Interviewer: What surface does this nanobody cover on its target, a CENP-V/GFA domain-containing protein from Gammaproteobacteria?

Target sequence: MDSYDGNCGCGKVTFSLSLPKLLHQYSPRKCDCDFCVARDIAYLSDPEGLLDIECSEPLDVQRQGSDQAEFVSCPHCKSVIAATFQAREKRVGAVNAALLQARSALGESMVVSPKVLTPAQKVARWQTLWLTVKMPGGARR

Starting nanobody: QVQLVESGGGLVQAEGSLRLSCLVSGDTSKVVFLGWYRQAPGKQREFVARIDTKGRTKYADSVRGRFTISKDNSKKTLYLQMGSLQPEDTAVYYCRLLRLDDYWGQGTQVTVSS

Computed backbone of the complex, before any changes:
């Protein structure tokens, strides 16, 4: 596994992304929902990957769309760090690929349309595609 | 399956130094990094320093230049050398082993008196 660093626009939130493959082997996924399109977000994940998020202040956590996924953002600059979902004993998620320091090594992005899935199909998809997320306690709203 | 035991905490005067140790035992396969965190009373636990398997280090801004993280693989021990200590560094310090199953030590108290 290799680790890659990233940060929000202002530097207050930092993270470490661990992946089983090299970055060029990944194609980030652009979600076509209004929230993600407005922010030009492409997500990166691997079910064997790990995202560890650090911030000295509580992270902003908000729900969007069907009110299932929780979007984790910097409390200062509002950069979206990751889309997450709290499963029974772990949080899973996908990181905003634009925030990786080594982002130029990534493969070409592709568009996906998760909005055509039912709520249960979205959860199943997340649990098969998304990585394990670790973040400071008290980050939930 | 993994145990982390911190030692080296105590009471020290401002501008003093301490070295914390964390003995790592058990299965250490697939480790992402080892790190130090701290929690002062009434505050959220915060990142201090980490070191990955390639020896790359990262520090919180508040300790950069004063603290040094290191490891000795033969002794399975993680260290935190703390210099120029200030009262604001007073906290319980925790060792962490990060992998998919996240592990924490019991913590060791560091108290910096003025």
């Amino acid at each position: 596994m290799d680790s890659y660093d990233g940060n929000c626009g202002c530097g207050k939130v930092t993270f470490s992304l661990s992946l089983p493959k090299l970055l060029h082997q990944y194609s980030p996924r652009k979600c076509d929902c209004d929230f993600c399109v407005a922010r030009d977000i492409a997500y990166l994940s691997d079910p064997e990957g790990l995202l560890d998020i650090e911030c000295s202040e509580p992270l902003d956590v908000q729900r969007q769309g069907s009110d299932q996924a929780e979007f984790v953002s910097c409390p200062h600059c509002k950069s979206v760090i990751a889309a997450t979902f709290q499963a029974r004993e772990k949080r899973v998620g996908a990181v905003n690929a634009a925030l990786l320091q080594a982002r130029s090594a990534l493969g070409e992005s592709m568009v996906v349309s998760p909005k055509v899935l039912t709520p249960a199909q979205k959860v199943a998809r997340w649990q098969t595609l998304w990585l394990t997320v670790k973040m400071p306690g008290g980050a939930r709203r | 399956q993994v145990q982390l035991v911190e030692s080296g905490g105590g009471l020290v005067q401002a501008e003093g130094s301490l070295r914390l140790s964390c003995l790592v035992s058990g299965d250490t396969s697939k480790v992402v990094f080892l790190g130090w965190y701290r929690q002062a009373p009434g505050k959220q636990r915060e990142f201090v320093a980490r070191i990955d398997t390639k020896g790359r280090t990262k520090y919180a801004d508040s300790v950069r230049g004063r603290f040094t993280i290191s490891k000795d693989n033969s002794k399975k021990t993680l260290y935190l050398q703390m210099g120029s200590l200030q009262p604001e560094d007073t906290a319980v310090y925790y060792c962490r082993l990060l992998r998919l199953d996240d592990y924490w030590g019991q913590g060791t108290q560091v108290t910096v008196s003025s």

Designer: It lies across several strands bearing the target's acidic Asp2, Asp5, Asp52 and Glu54, alongside Ser18, Leu50 and Lys134. Numbering is sequential along each chain, without an antibody scheme. All structures and binding effects here are computed, and none has been tested experimentally.

Interviewer: The starting design is our reference. What does R99P do in CDR3, where Arg99 only grazes the target's Leu50 and Lys134?

Designer: It is predicted to be severely damaging, leaving no reliable binding pose. Since arginine touches so little, proline may be distorting the loop's backbone.

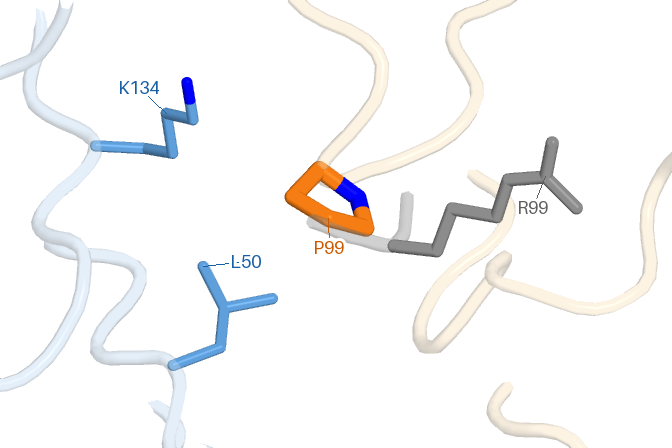
R99P near the target's Leu50 and Lys134, with the old side chain gray, the new one orange and target residues blue. Dashes in these pictures mark polar contacts in a single prediction; the discussion ignores those that don't recur across predictions.

Interviewer: Arg96, also in CDR3, forms salt bridges with the target's Asp52 and Glu54. What about R96L?

Designer: This is expected to reduce affinity sharply, and the nanobody no longer docks convincingly. Leucine probably leaves those carboxylates without a positive partner.

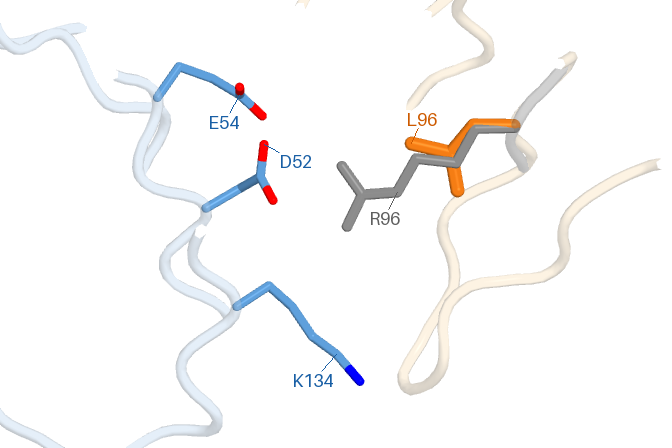
R96L laid onto the reference pose, with the target's Asp52, Glu54 and Lys134.

Interviewer: In CDR2, Arg50 pairs with the target's Asp5. How does R50N fare?

Designer: The substitution is predicted to be very damaging, with no dependable pose. Asparagine presumably lacks the reach and charge to replace that salt bridge.

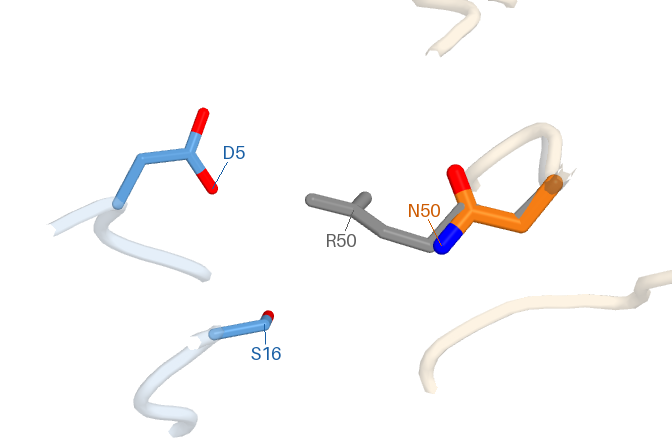
R50N beside the target's Asp5 and Ser16.

Interviewer: And T53P, at a CDR2 threonine with no stable target contact?

Designer: Proline is predicted to be tolerated, with essentially no change. It makes no lasting contact either, and the loop apparently accommodates it. The reference stays.

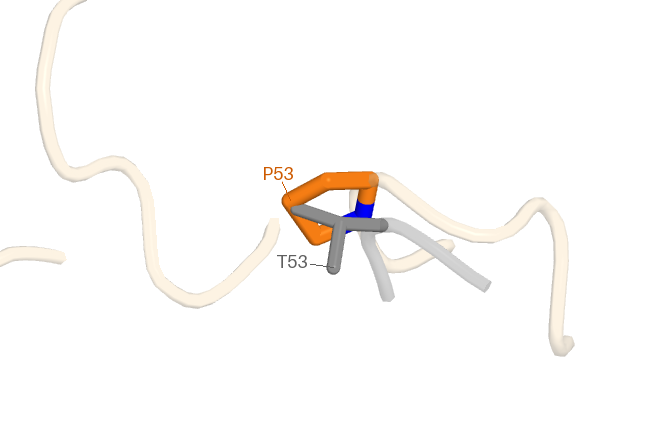
T53P, with no target residue close enough to draw.

Interviewer: This round combines V32S, R99N and L100S. Val32 in CDR1 rests against the target's Ser18, and Arg99 skims Leu50 and Lys134. Leu100 in CDR3 leans on the target's Leu50 and hydrogen-bonds to Lys134 through its backbone.

Designer: Together they are expected to reduce affinity greatly, and no credible pose emerges. Small serines may give up useful packing, but no single substitution can be blamed.

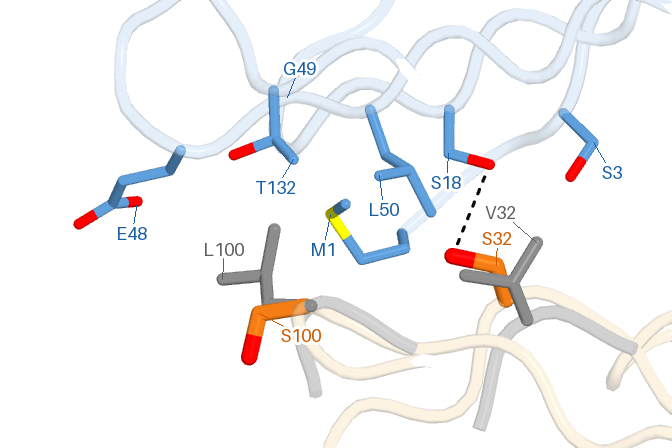
V32S and L100S, with target residues including Ser18, Glu48 and Leu50.

Interviewer: What about F33D with L100T? Phe33 in CDR1 brushes the target's Asp52, while Leu100 contacts its Leu50 and Lys134.

Designer: The pair is predicted to be highly damaging, leaving the placement uncertain. The new aspartate could repel the target's Asp52, and threonine offers less packing surface than leucine.

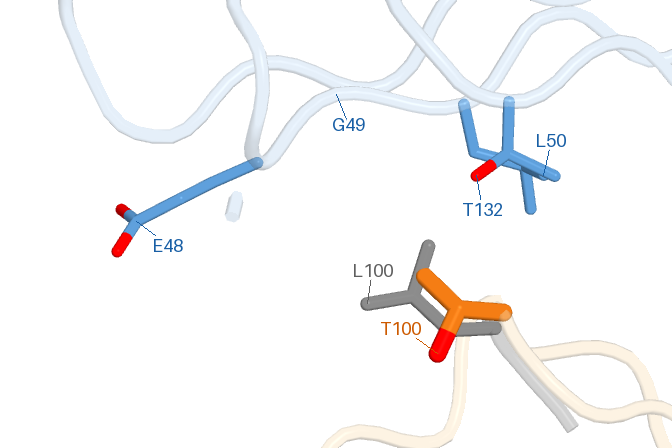
L100T near the target's Glu48, Gly49, Leu50 and Thr132.

Interviewer: Now V32I, L98R and L100R. Val32 touches the target's Ser18, Leu98 in CDR3 packs against its Leu50 and Asp52, and Leu100 meets Leu50 and Lys134.

Designer: This combination is expected to enhance affinity and becomes the reference. Ile32 keeps the Ser18 contact. Arg98 forms a salt bridge with the target's Asp52, despite sitting near its positive Lys134. Arg100 lies against the target's Glu48 and hydrogen-bonds to its backbone.

The binder's Phe33 also settles against the target's Asp52, and the binder's Asp102 goes from packing to a salt bridge with Lys134. Added positive charge plausibly suits this acidic surface, though the substitutions' contributions cannot be separated.

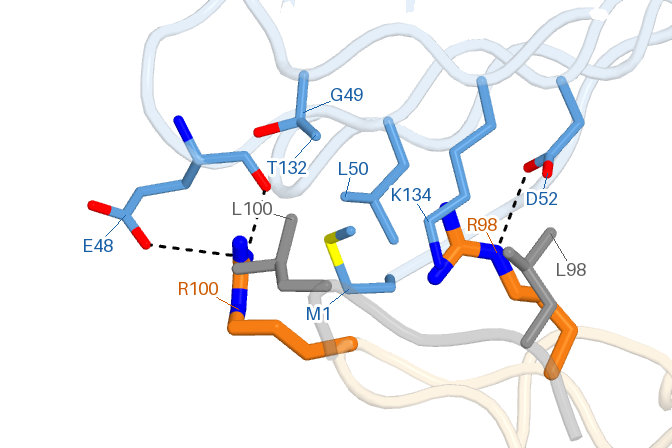
L98R and L100R, with target residues including Glu48, Leu50, Asp52 and Lys134.

Interviewer: What follows from F33S, R50Q and R100N? Phe33 rests on the target's Asp52, Arg50 engages its Asp5 and Phe15 backbone, and Arg100 holds its Glu48.

Designer: A large loss of affinity is expected, with no trustworthy pose. Removing an aromatic ring and two positive charges probably strips support from all three CDRs.

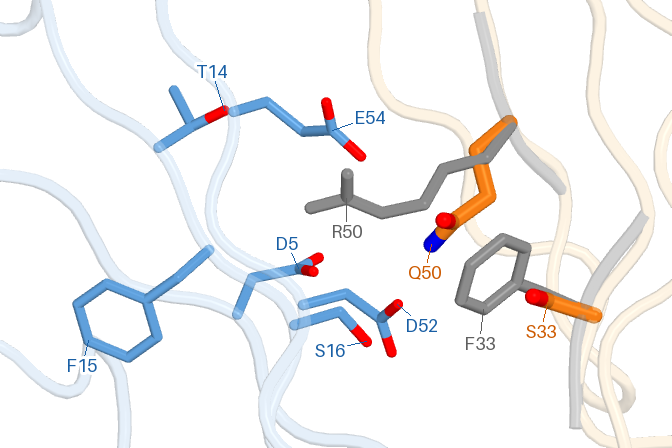
F33S and R50Q laid onto the reference pose, with target residues including Asp5, Phe15 and Asp52.

Interviewer: Consider R56H with R96G. Arg56 in CDR2 hydrogen-bonds to the target's Ser3 backbone, and Arg96 bridges its Asp52 and Glu54, close to Lys134.

Designer: These are predicted to be strongly damaging, and the complex is poorly defined. As with R96L, losing the salt bridges could be enough, so histidine's effect is unknown.

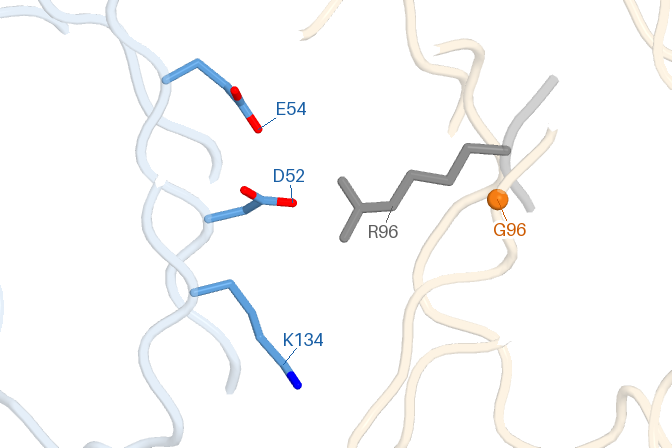
R96G beside the target's Asp52, Glu54 and Lys134.

Interviewer: How about R99G and R100K? Arg99 hardly contacts the target's Leu50, while Arg100 packs against its Glu48 and bonds to that residue's backbone.

Designer: They are expected to reduce affinity, though a pose survives. Gly99 still grazes Leu50, and Arg98 gains packing against the target's Asp52, but Lys100 only brushes Glu48 and Leu50. Charge alone may not replace arginine's broad hydrogen-bonding group, although glycine could also loosen the loop.

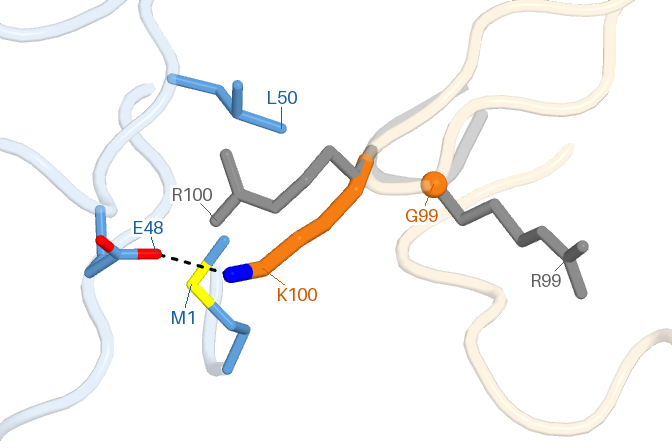
R99G and R100K near the target's Met1, Glu48 and Leu50.

Interviewer: Take R96G with R98I. Both arginines pair with the target's Asp52 near Lys134, and Arg96 also reaches Glu54.

Designer: That is predicted to be severely damaging, with no settled binding arrangement. Any relief from repulsion by Lys134 seems outweighed by the lost salt bridges.

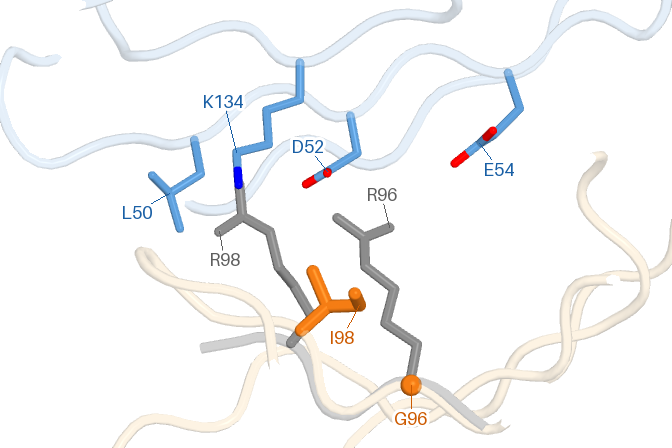
R96G and R98I laid onto the reference pose, with the target's Leu50, Asp52, Glu54 and Lys134.

Interviewer: What does F33N do alone, replacing the ring that lies against the target's Asp52?

Designer: It is expected to reduce affinity drastically, leaving no convincing pose. This isolates position 33 and suggests that a small polar group cannot replace the ring's packing.

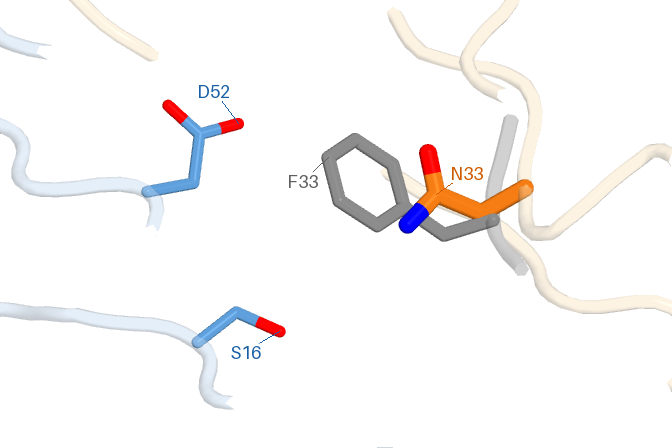
F33N near the target's Ser16 and Asp52.

Interviewer: The binder has its own Asp52, in CDR2, making faint contact with the target's Ser3. What about D52N?

Designer: This is predicted to be advantageous and joins the reference. Asn52 hydrogen-bonds to Ser3, and Phe33 gains packing against the target's Ser16. The amide keeps aspartate's size while removing a negative charge, which probably helps near the target's Asp2 and Asp5.

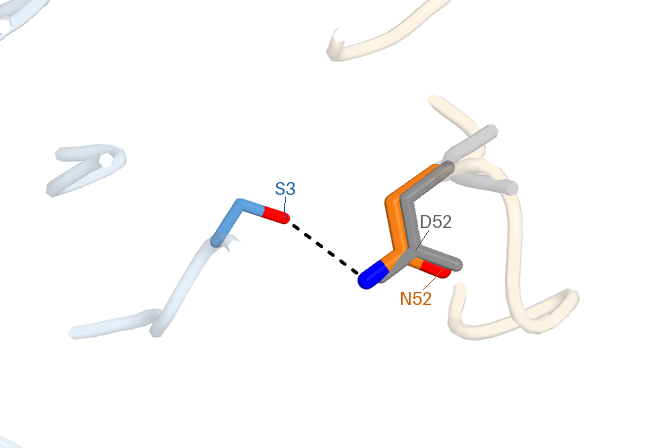
The binder's D52N beside the target's Ser3.

Interviewer: Lys58 in CDR2 only skims the target's Asn7 and Gln101. How does K58N fare?

Designer: It is expected to enhance affinity, so it is carried forward. Asn58 hydrogen-bonds to the target's Asp5 and Thr14, and framework residue Phe47 gains contact with Thr14. A short, well-placed amide seems more useful here than an unpaired positive charge.

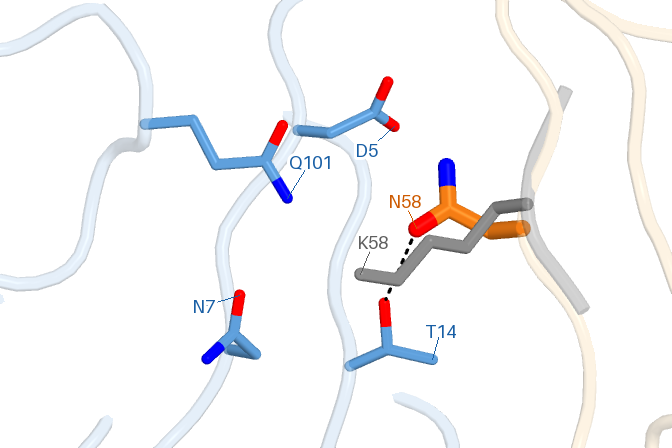
K58N among the target's Asp5, Asn7, Thr14 and Gln101.

Interviewer: And F33Y with K54N? Phe33 rests on the target's Ser16 and Asp52. Lys54 in CDR2, initially paired with the target's Asp2, now scarcely touches it.

Designer: The pair is predicted to be advantageous and enters the reference. Tyr33 keeps the Ser16 packing and hydrogen-bonds to the target's Asp52, while Asn54 hydrogen-bonds to Asp2. Either bond could contribute, and tyrosine notably preserves the ring.

The wider interface shifts too. The binder's Ile32 meets Met1, its Lys43 forms a salt bridge with Glu57, and its Gln44 makes a backbone hydrogen bond with Ser56. Meanwhile, the binder's Tyr37 loses its hydrogen bond to Glu54, Phe47 its packing on Glu54, and Arg50 a hydrogen bond to Thr14.

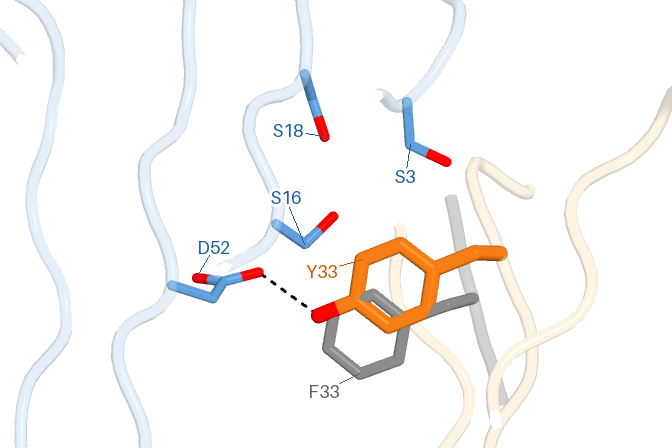
F33Y with the target's Ser3, Ser16, Ser18 and Asp52.

Interviewer: Which design is best overall?

Designer: This last reference, carrying V32I, F33Y, D52N, K54N, K58N, L98R and L100R. It is expected to bind far better than the start, with a confidently modeled interface.

Final nanobody: QVQLVESGGGLVQAEGSLRLSCLVSGDTSKVIYLGWYRQAPGKQREFVARINTNGRTNYADSVRGRFTISKDNSKKTLYLQMGSLQPEDTAVYYCRLRRRDDYWGQGTQVTVSS

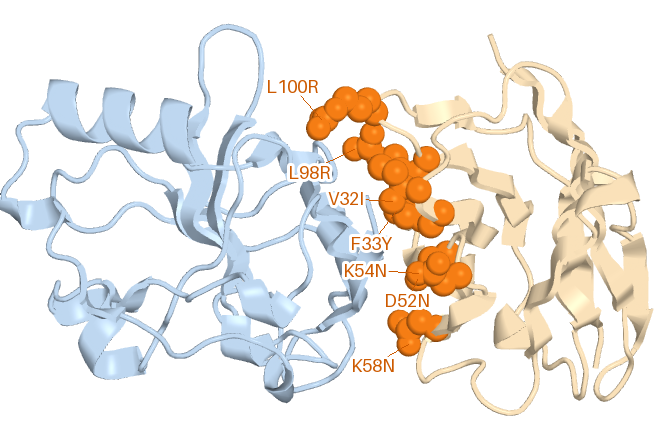
The final complex, with the target pale blue, the binder pale orange and the side chains that differ from the start as orange spheres.

Interviewer: What does this target want from a binder?

Designer: The predictions favor arginines facing its acidic residues. The binder's Arg50 pairs with the target's Asp5 and Glu54, and Arg96 with its Asp52 and Glu54. Arg98 and Arg100, introduced together with Ile32, engage the target's Asp52 and Glu48. The binder's Asp102 complements the target's Lys134.

They also favor an aromatic ring at binder position 33 and neutral amides at 52, 58 and possibly 54. In the final model, Asn52 and Asn54 both bond to the target's Asp2, while Asn58 packs against Asp5 and bonds to Gln101. Framework residues, including Tyr37, Lys43, Gln44 and Phe47, extend the interface.

They argue against removing the binder's Arg50 or Arg96, putting a small polar residue at 33, or placing proline at 99. A negative charge at binder position 52 is disfavored, yet positive charge seems useful mainly where it reaches a partner.